The surface that the binder covered on the bacterial UPF0250 protein OLMES_4130 was made up of several β-strands, their neighbouring loops and one flank of an adjacent helix. It combined exposed hydrophobic side chains with polar and charged ones. A helical minibinder of 91 residues was varied against this surface, and each mutant was built on and compared with the incumbent, the best design up to that point. All structures and effects on binding were computed rather than measured, and they may be mistaken.

The target sequence was: MSQPEAPKIEFPCDYPIKIIGDAAPDFKDFVVRVLTKHAPDLDHGKITMNSSRNGKFLSVRVTIVATGKPQLEALFEDLKSSGRVHMVL

The starting binder sequence was: SKLEAKRYSAFAQFRILYGVSNLPKKTLKQIAKNIASEMKSEEEAKENAKFLKELEDEGMFDDFSKNMQLFLRILRKELLKQAKKIRKESQ

Backbone model:
Amino acid sequence: MSQPEAPKIEFPCDYPIKIIGDAAPDFKDFVVRVLTKHAPDLDHGKITMNSSRNGKFLSVRVTIVATGKPQLEALFEDLKSSGRVHMVL
Amino acid sequence: SKLEAKRYSAFAQFRILYGVSNLPKKTLKQIAKNIASEMKSEEEAKENAKFLKELEDEGMFDDFSKNMQLFLRILRKELLKQAKKIRKESQ
């Protein structure tokens, strides 16, 4: 009997992510700007926003075209270095 | 903002390694342990655990799959375990 193994990521692939940060009027535009820099082929028509229960946070859900770990690492660092993003899932 | 960047560094590795998850609980626990082990101080681990609870209470996780919600709860527990471990090692 074998243990389950984690799925392997083969690039390129469609990579769904959720980006959570402090609520602000320009949060979506900020996130889209960073995403476009690192993943210019993202599907803008599938971008959605959700607000937290008390309005403290916003999330942006998007699917990008991921091309490799270095791209994803650069994207996550760019998002986090702004100080506006709390979590990328 | 250096504190905030530090607060979220652990979660980037989850997305890089496991972009889509239907993983069993045992695997989620190991991933959470690996992420929590990157905490360098008791304060960092506690603050991240507190913040995960705040996001959960704010409903930010409600539209995630059940497996992702389970993972985030496990991660919070592992962060609190790591905080206790660091505290014990520093005494």
């Amino acid at each position: 009997m074998s243990q389950p193994e984690a799925p392997k990521i083969e690039f390129p692939c469609d990579y769904p992510i959720k980006i959570i940060g402090d609520a602000a009027p320009d949060f979506k535009d900020f996130v889209v700007r960073v995403l476009t820099k690192h993943a210019p082929d993202l599907d803008h028509g599938k971008i959605t926003m959700n607000s937290s229960r008390n309005g403290k946070f916003l999330s942006v859900r998007v699917t990008i075209v991921a091309t490799g770990k270095p791209q994803l690492e650069a994207l996550f660092e760019d998002l986090k270095s702004s100080g506006r993003v709390h979590m990328v899932l | 903002s250096k504190l905030e960047a530090k607060r979220y560094s652990a979660f980037a590795q989850f997305r890089i390694l496991y972009g889509v998850s239907n993983l069993p609980k045992k695997t989620l626990k190991q991933i959470a342990k690996n992420i929590a082990s990157e905490m360098k101080s008791e304060e960092e681990a506690k603050e991240n655990a507190k913040f995960l609870k705040e996001l959960e209470d704010e409903g930010m996780f409600d539209d995630f799959s059940k497996n992702m919600q389970l993972f985030l709860r496990i991660l919070r527990k592992e962060l609190l375990k790591q905080a206790k471990k660091i505290r014990k090692e520093s005494q």

The first mutant combined L55→Y and E58→Y in the binder's third helix. L55 had rested against target F57 and M87, while E58 had hydrogen-bonded to the target loop from S52 to N54. The mutant scored below the starting design. Y55 added a hydrogen bond to target H86, but Y58 kept only a backbone bond to target R53 and some packing on N54. The lost loop bonds probably outweighed the gain, although the two replacements could not be judged separately.

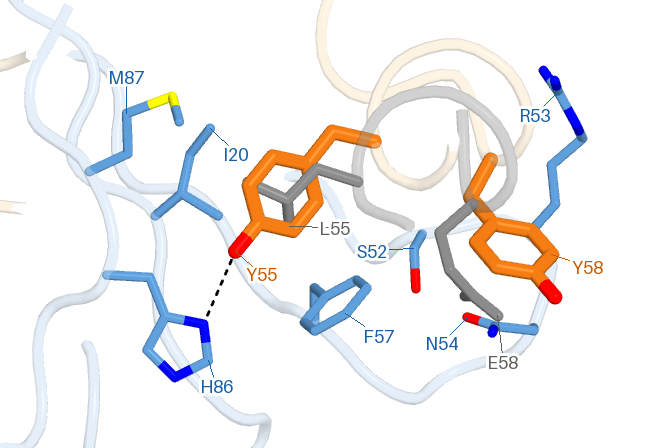
L55→Y and E58→Y are shown with target S52, N54, F57 and H86, with old side chains in gray, new ones in orange and target residues in blue. The close-ups each come from a single predicted structure, whose polar contacts are dashed; the text follows the consensus of the predictions, so the two can differ.

F11→M replaced a ring in the binder's first helix that had lain against target M87. Predicted affinity was essentially unchanged, and the starting design was retained. M11 made no persistent contact with the target, which suggested that the ring's contact contributed little in this background.

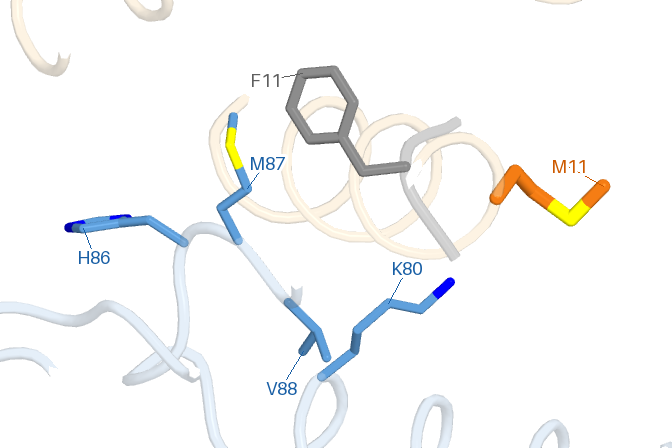
F11→M is shown with target H86, M87 and V88.

In the binder loop after the third helix, D63→K reversed the charge of a residue that had formed salt bridges with target K18 and R61 and a hydrogen bond with target N50. By the model, this mutant was far less likely to bind. No reliable arrangement of the complex emerged, but a lysine facing those basic side chains would be expected to turn attraction into repulsion.

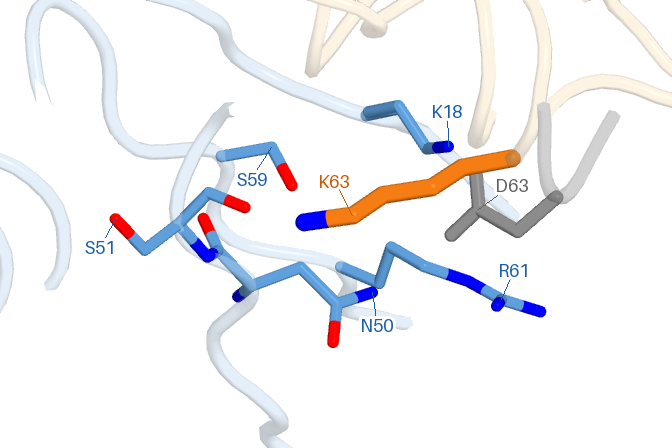
D63→K is shown near target K18, N50 and R61, with the mutant superimposed on the earlier design's pose.

E58→R put a long cationic side chain in place of the binder glutamate that had bonded to target S52 and N54. Predicted affinity was much lower, and the binder could not be placed with confidence. Arginine cannot accept hydrogen bonds as a carboxylate does, and it may also have been repelled by target R53 and K56.

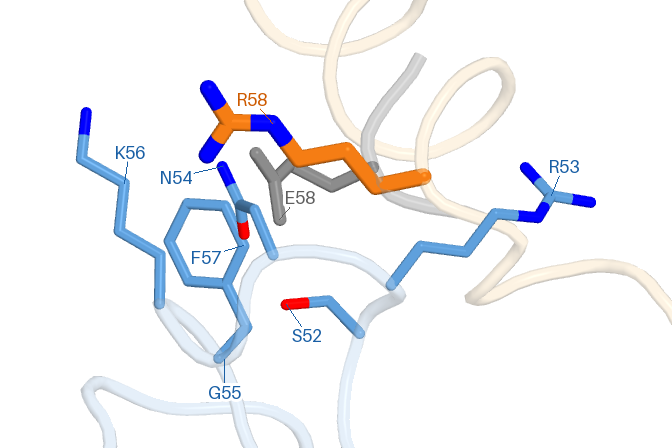
E58→R is shown beside target residues S52 to F57.

The replacements L55→F and M60→Y introduced aromatic rings at two binder positions that had touched target F57; M60 had also reached target I20, S52 and S59. The modelled interface deteriorated. The pose was too uncertain for new contacts to be assigned, though one or both rings may have been too bulky for space that had suited leucine and methionine.

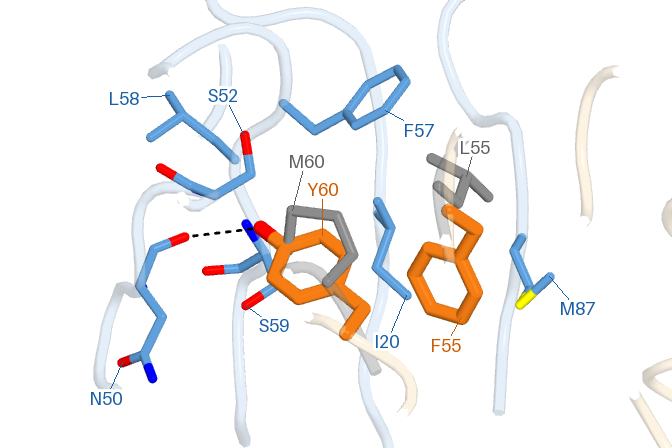
L55→F and M60→Y are shown with target I20, S52, F57, S59 and M87.

A5→E and S9→D placed acidic residues one turn apart on the binder's first helix, where both original side chains had only grazed target K80. This mutant scored far above the starting design and became the incumbent. E5 packed against target K80 and D9 formed a salt bridge with it, while binder Y8 gained contacts with target F76 and V88, including a hydrogen bond to the F76 backbone. Pairing with the lysine probably seated the helix more closely, despite the proximity of D9 to the like charge of target E77. The share of each replacement was not resolved.

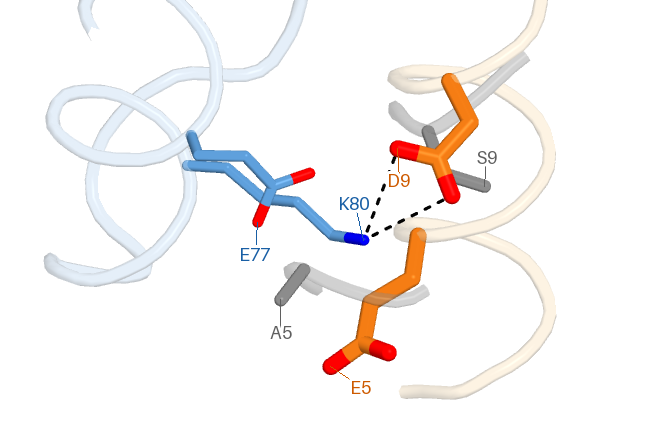
A5→E and S9→D are shown with target E77 and K80.

With E5 and D9 carried forward, binder F11 touched both M87 and L89 of the target, and the next mutant carried F11→I. Predicted affinity fell sharply. I11 reached only target M87, and binder F14, V20 and N34 lost contacts elsewhere. Because methionine had been tolerated here, the likely fault lay in shape: isoleucine branches close to the backbone and may have disturbed the packing of the helix.

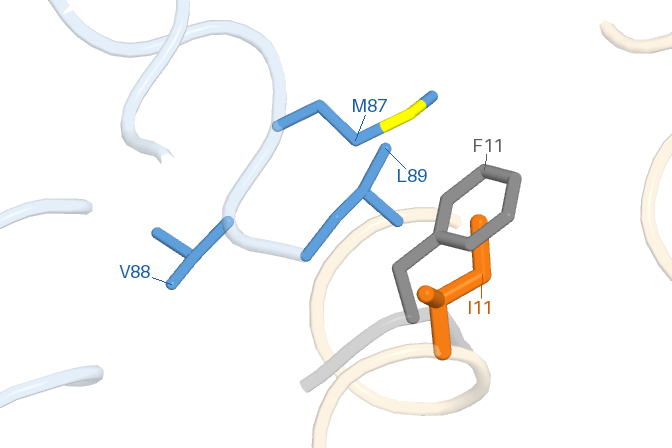
F11→I is shown with target M87, V88 and L89.

Y8→M was paired with Q30→F in the binder's second helix. Y8 had bonded to the backbone of target F76 and nestled among target F76, K80, V85 and V88, whereas Q30 had touched target P4. The pair scored far below the incumbent. Neither new side chain held a stable contact, and binder E5 no longer packed on target K80. Loss of the well-embedded tyrosine was a plausible cause, but a contribution from position 30 could not be excluded.

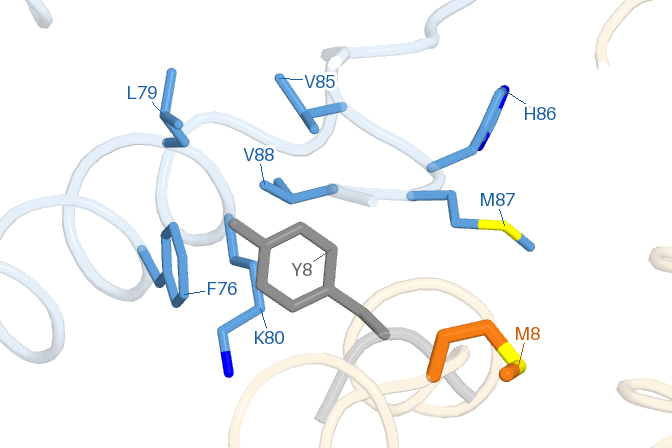
Y8→M is shown among target F76, K80, V85 and V88.

E58→S shortened the binder side chain that had hydrogen-bonded to and lain against target S52 and N54. The modelled interface deteriorated severely. S58 made backbone bonds to target R53 and N54 and still touched F57, but the side-chain bonds were gone. Polarity alone seemed insufficient; the target loop apparently favoured the reach and carboxylate of glutamate.

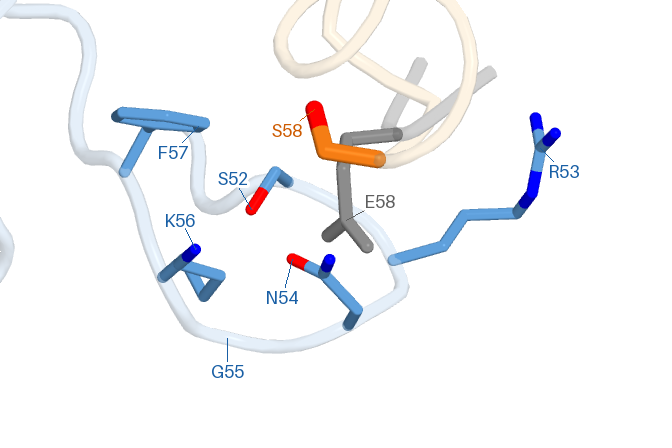
E58→S is shown with target S52, R53, N54 and F57.

R7→L removed a positive charge from the binder's first helix, at a position that had only brushed target H86. Predicted affinity was higher, and this mutant became the incumbent. L7 itself had no lasting target contact, although binder Y8 now packed on target H86 and binder D63 gained a backbone hydrogen bond to target R61. These contacts gave no direct explanation; leucine may have steadied the helix or reduced repulsion from the target's basic residues.

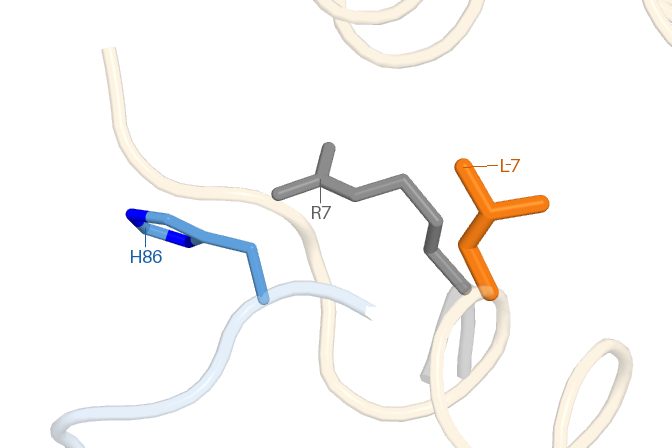
R7→L is shown beside target H86.

On the incumbent bearing E5, L7 and D9, F64→L trimmed a binder loop residue that had rested on target K18 and L89. The mutant scored level with the incumbent and was not kept. L64 touched only target L89, while neighbouring contacts shifted, with binder L52 and L55 meeting target M87. The hydrophobic patch appeared able to repack around a smaller nonpolar residue.

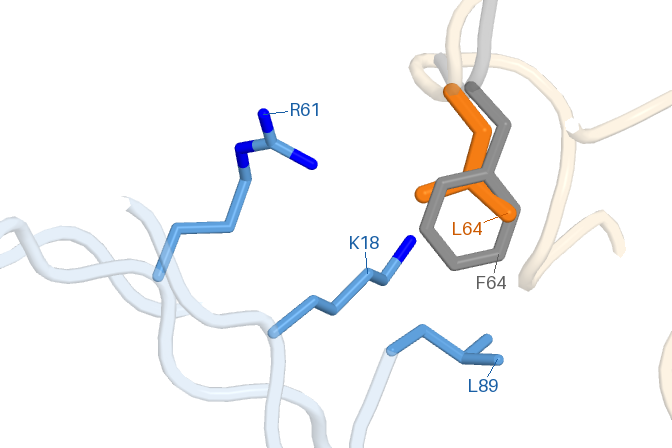
F64→L is shown with target K18, R61 and L89.

E4→R was then combined with F11→M. Binder E4 had made no regular target contact, and F11 had covered target M87 and L89. By the model, binding was about as likely as before, so the incumbent stood. R4 merely skimmed target H86, and M11 preserved both of the ring's contacts, consistent with a flexible, unbranched side chain standing in for phenylalanine.

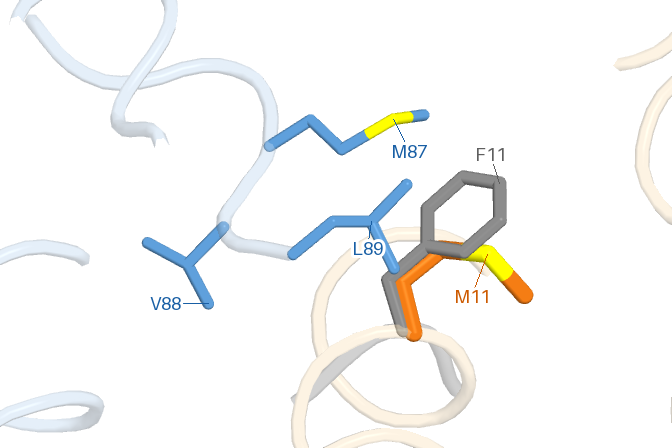
F11→M is shown with target M87, V88 and L89.

Y8→F and R15→Y altered two hydrogen-bonding residues of the binder's first helix. Y8 had bonded to the backbone of target F76, and R15 to the backbones of target P16 and L89. Predicted affinity was far lower. These bonds disappeared, leaving F8 against target F76 and V88 and the new tyrosine against target P16 and L89. Aromatic packing apparently could not replace polar attachment to the target backbone, though the cost could not be divided between the sites.

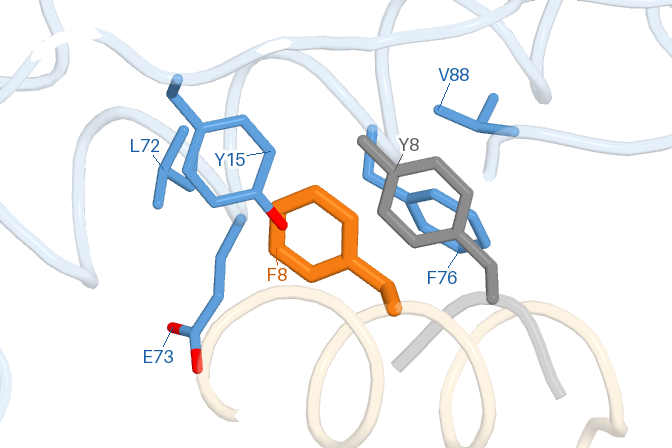
Y8→F is shown near target F76 and V88, with the old binder superimposed on the new pose.

The adjacent replacements D63→F and F64→Y changed the binder aspartate paired with target K18 and R61 and the phenylalanine lying on target K18 and L89. The result scored far below the incumbent, and no trustworthy pose was obtained. As with lysine at position 63, removal of the salt bridges offered a likely reason, although the added hydroxyl at position 64 may also have mattered.

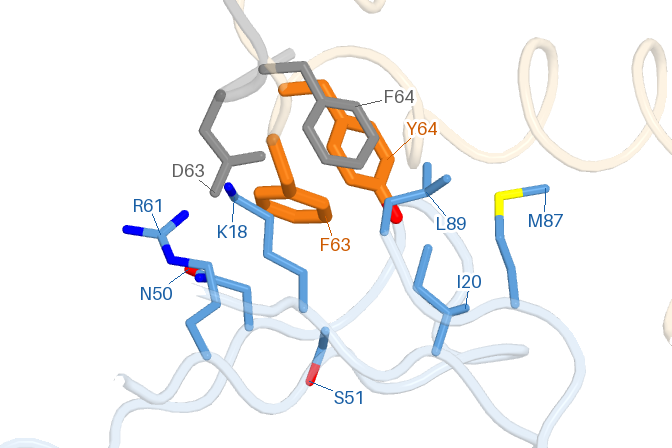
D63→F and F64→Y are shown with target K18, N50, R61 and L89.

F14→W and S21→T enlarged two binder residues that had made only glancing contact, with target L89 and P7 respectively. The model rated this mutant much less likely to bind. Neither new residue engaged the target steadily, and binder R15 and Y18 lost their hydrogen bonds to the backbones of target L89 and P4. The added bulk may have acted indirectly by displacing the first helix.

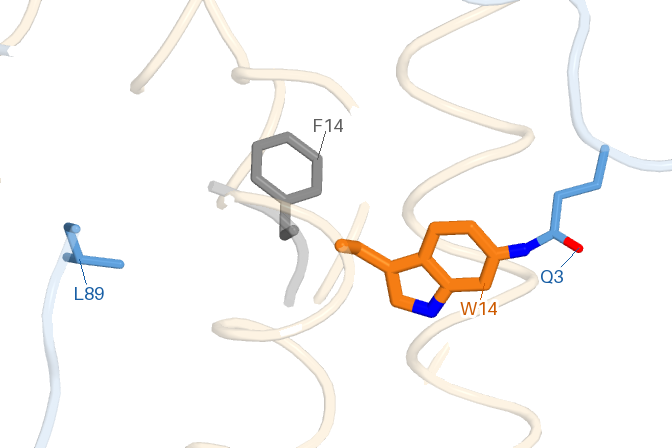
F14→W is shown with target Q3 and L89.

V20→S placed a small polar residue in the loop after the binder's first helix, where valine had packed against target P16. Predicted affinity hardly moved, and the incumbent was retained. S20 only just reached the proline, implying that this peripheral contact carried little weight.

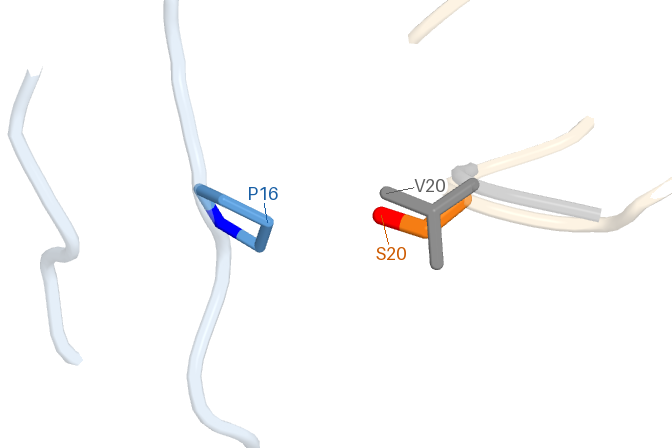
V20→S is shown beside target P16.

L17→R and G19→A lay where the binder's first helix ended; L17 had rested on target Q3, and G19 had faintly touched target I9. This mutant scored below the incumbent. R17 grazed target Q3, K8 and I9, and A19 gained packing and a backbone hydrogen bond with target P7. However, binder E5 and Y8 lost their packing on target K80 and V85 respectively, so a gain at one end of the helix may have unsettled the other.

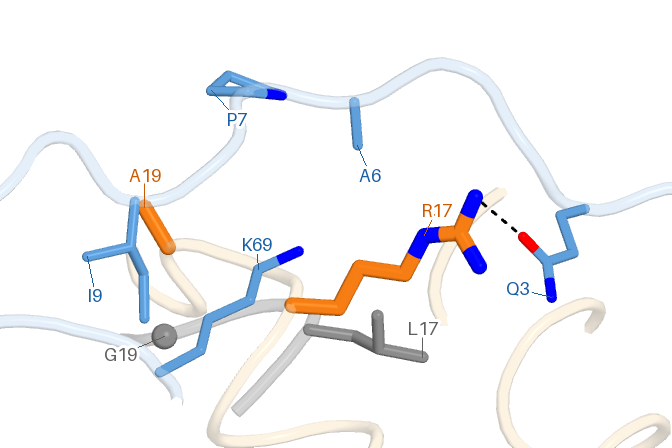
L17→R and G19→A are shown with target Q3, P7 and I9.

The best design overall carried A5→E, R7→L and S9→D. It scored far above the starting design, and its interface was predicted with confidence.

Its sequence was: SKLEEKLYDAFAQFRILYGVSNLPKKTLKQIAKNIASEMKSEEEAKENAKFLKELEDEGMFDDFSKNMQLFLRILRKELLKQAKKIRKESQ

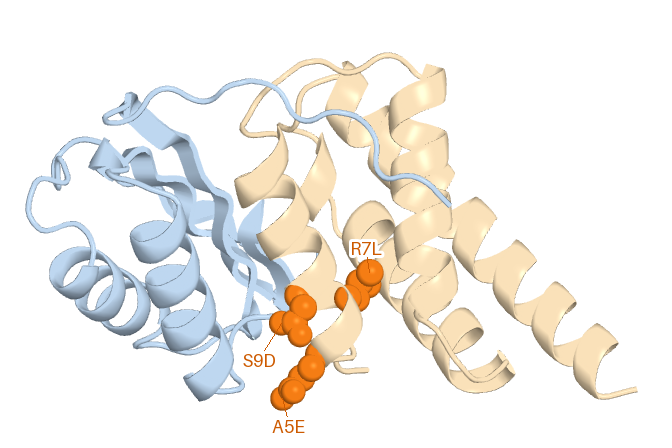
The whole final complex is shown with the target in pale blue, the binder in pale orange and the side chains that differ from the start as orange spheres.

Taken together, the predictions favoured a binder that surrounded the target's hydrophobic patch with well-placed acidic residues: E5 and D9 beside target K80, E58 against the target loop from S52 to N54, and D63 between target K18 and R61. They also favoured tyrosine at binder position 8 and arginine at 15, which combined packing with hydrogen bonds to the target backbone, although the evidence for both came from double mutants. Over target F57, M87 and L89, the preferred binder side chains were nonpolar and of suitable shape: phenylalanine or methionine at 11, leucine at 55 together with methionine at 60, and phenylalanine or leucine at 64. Leucine was preferred to arginine at binder position 7, while position 20 tolerated serine. The predictions argued against losing the carboxylate at binder position 58 or 63, placing isoleucine at 11, or adding bulk jointly at 55 and 60, at 14 and 21, or at 17 and 19.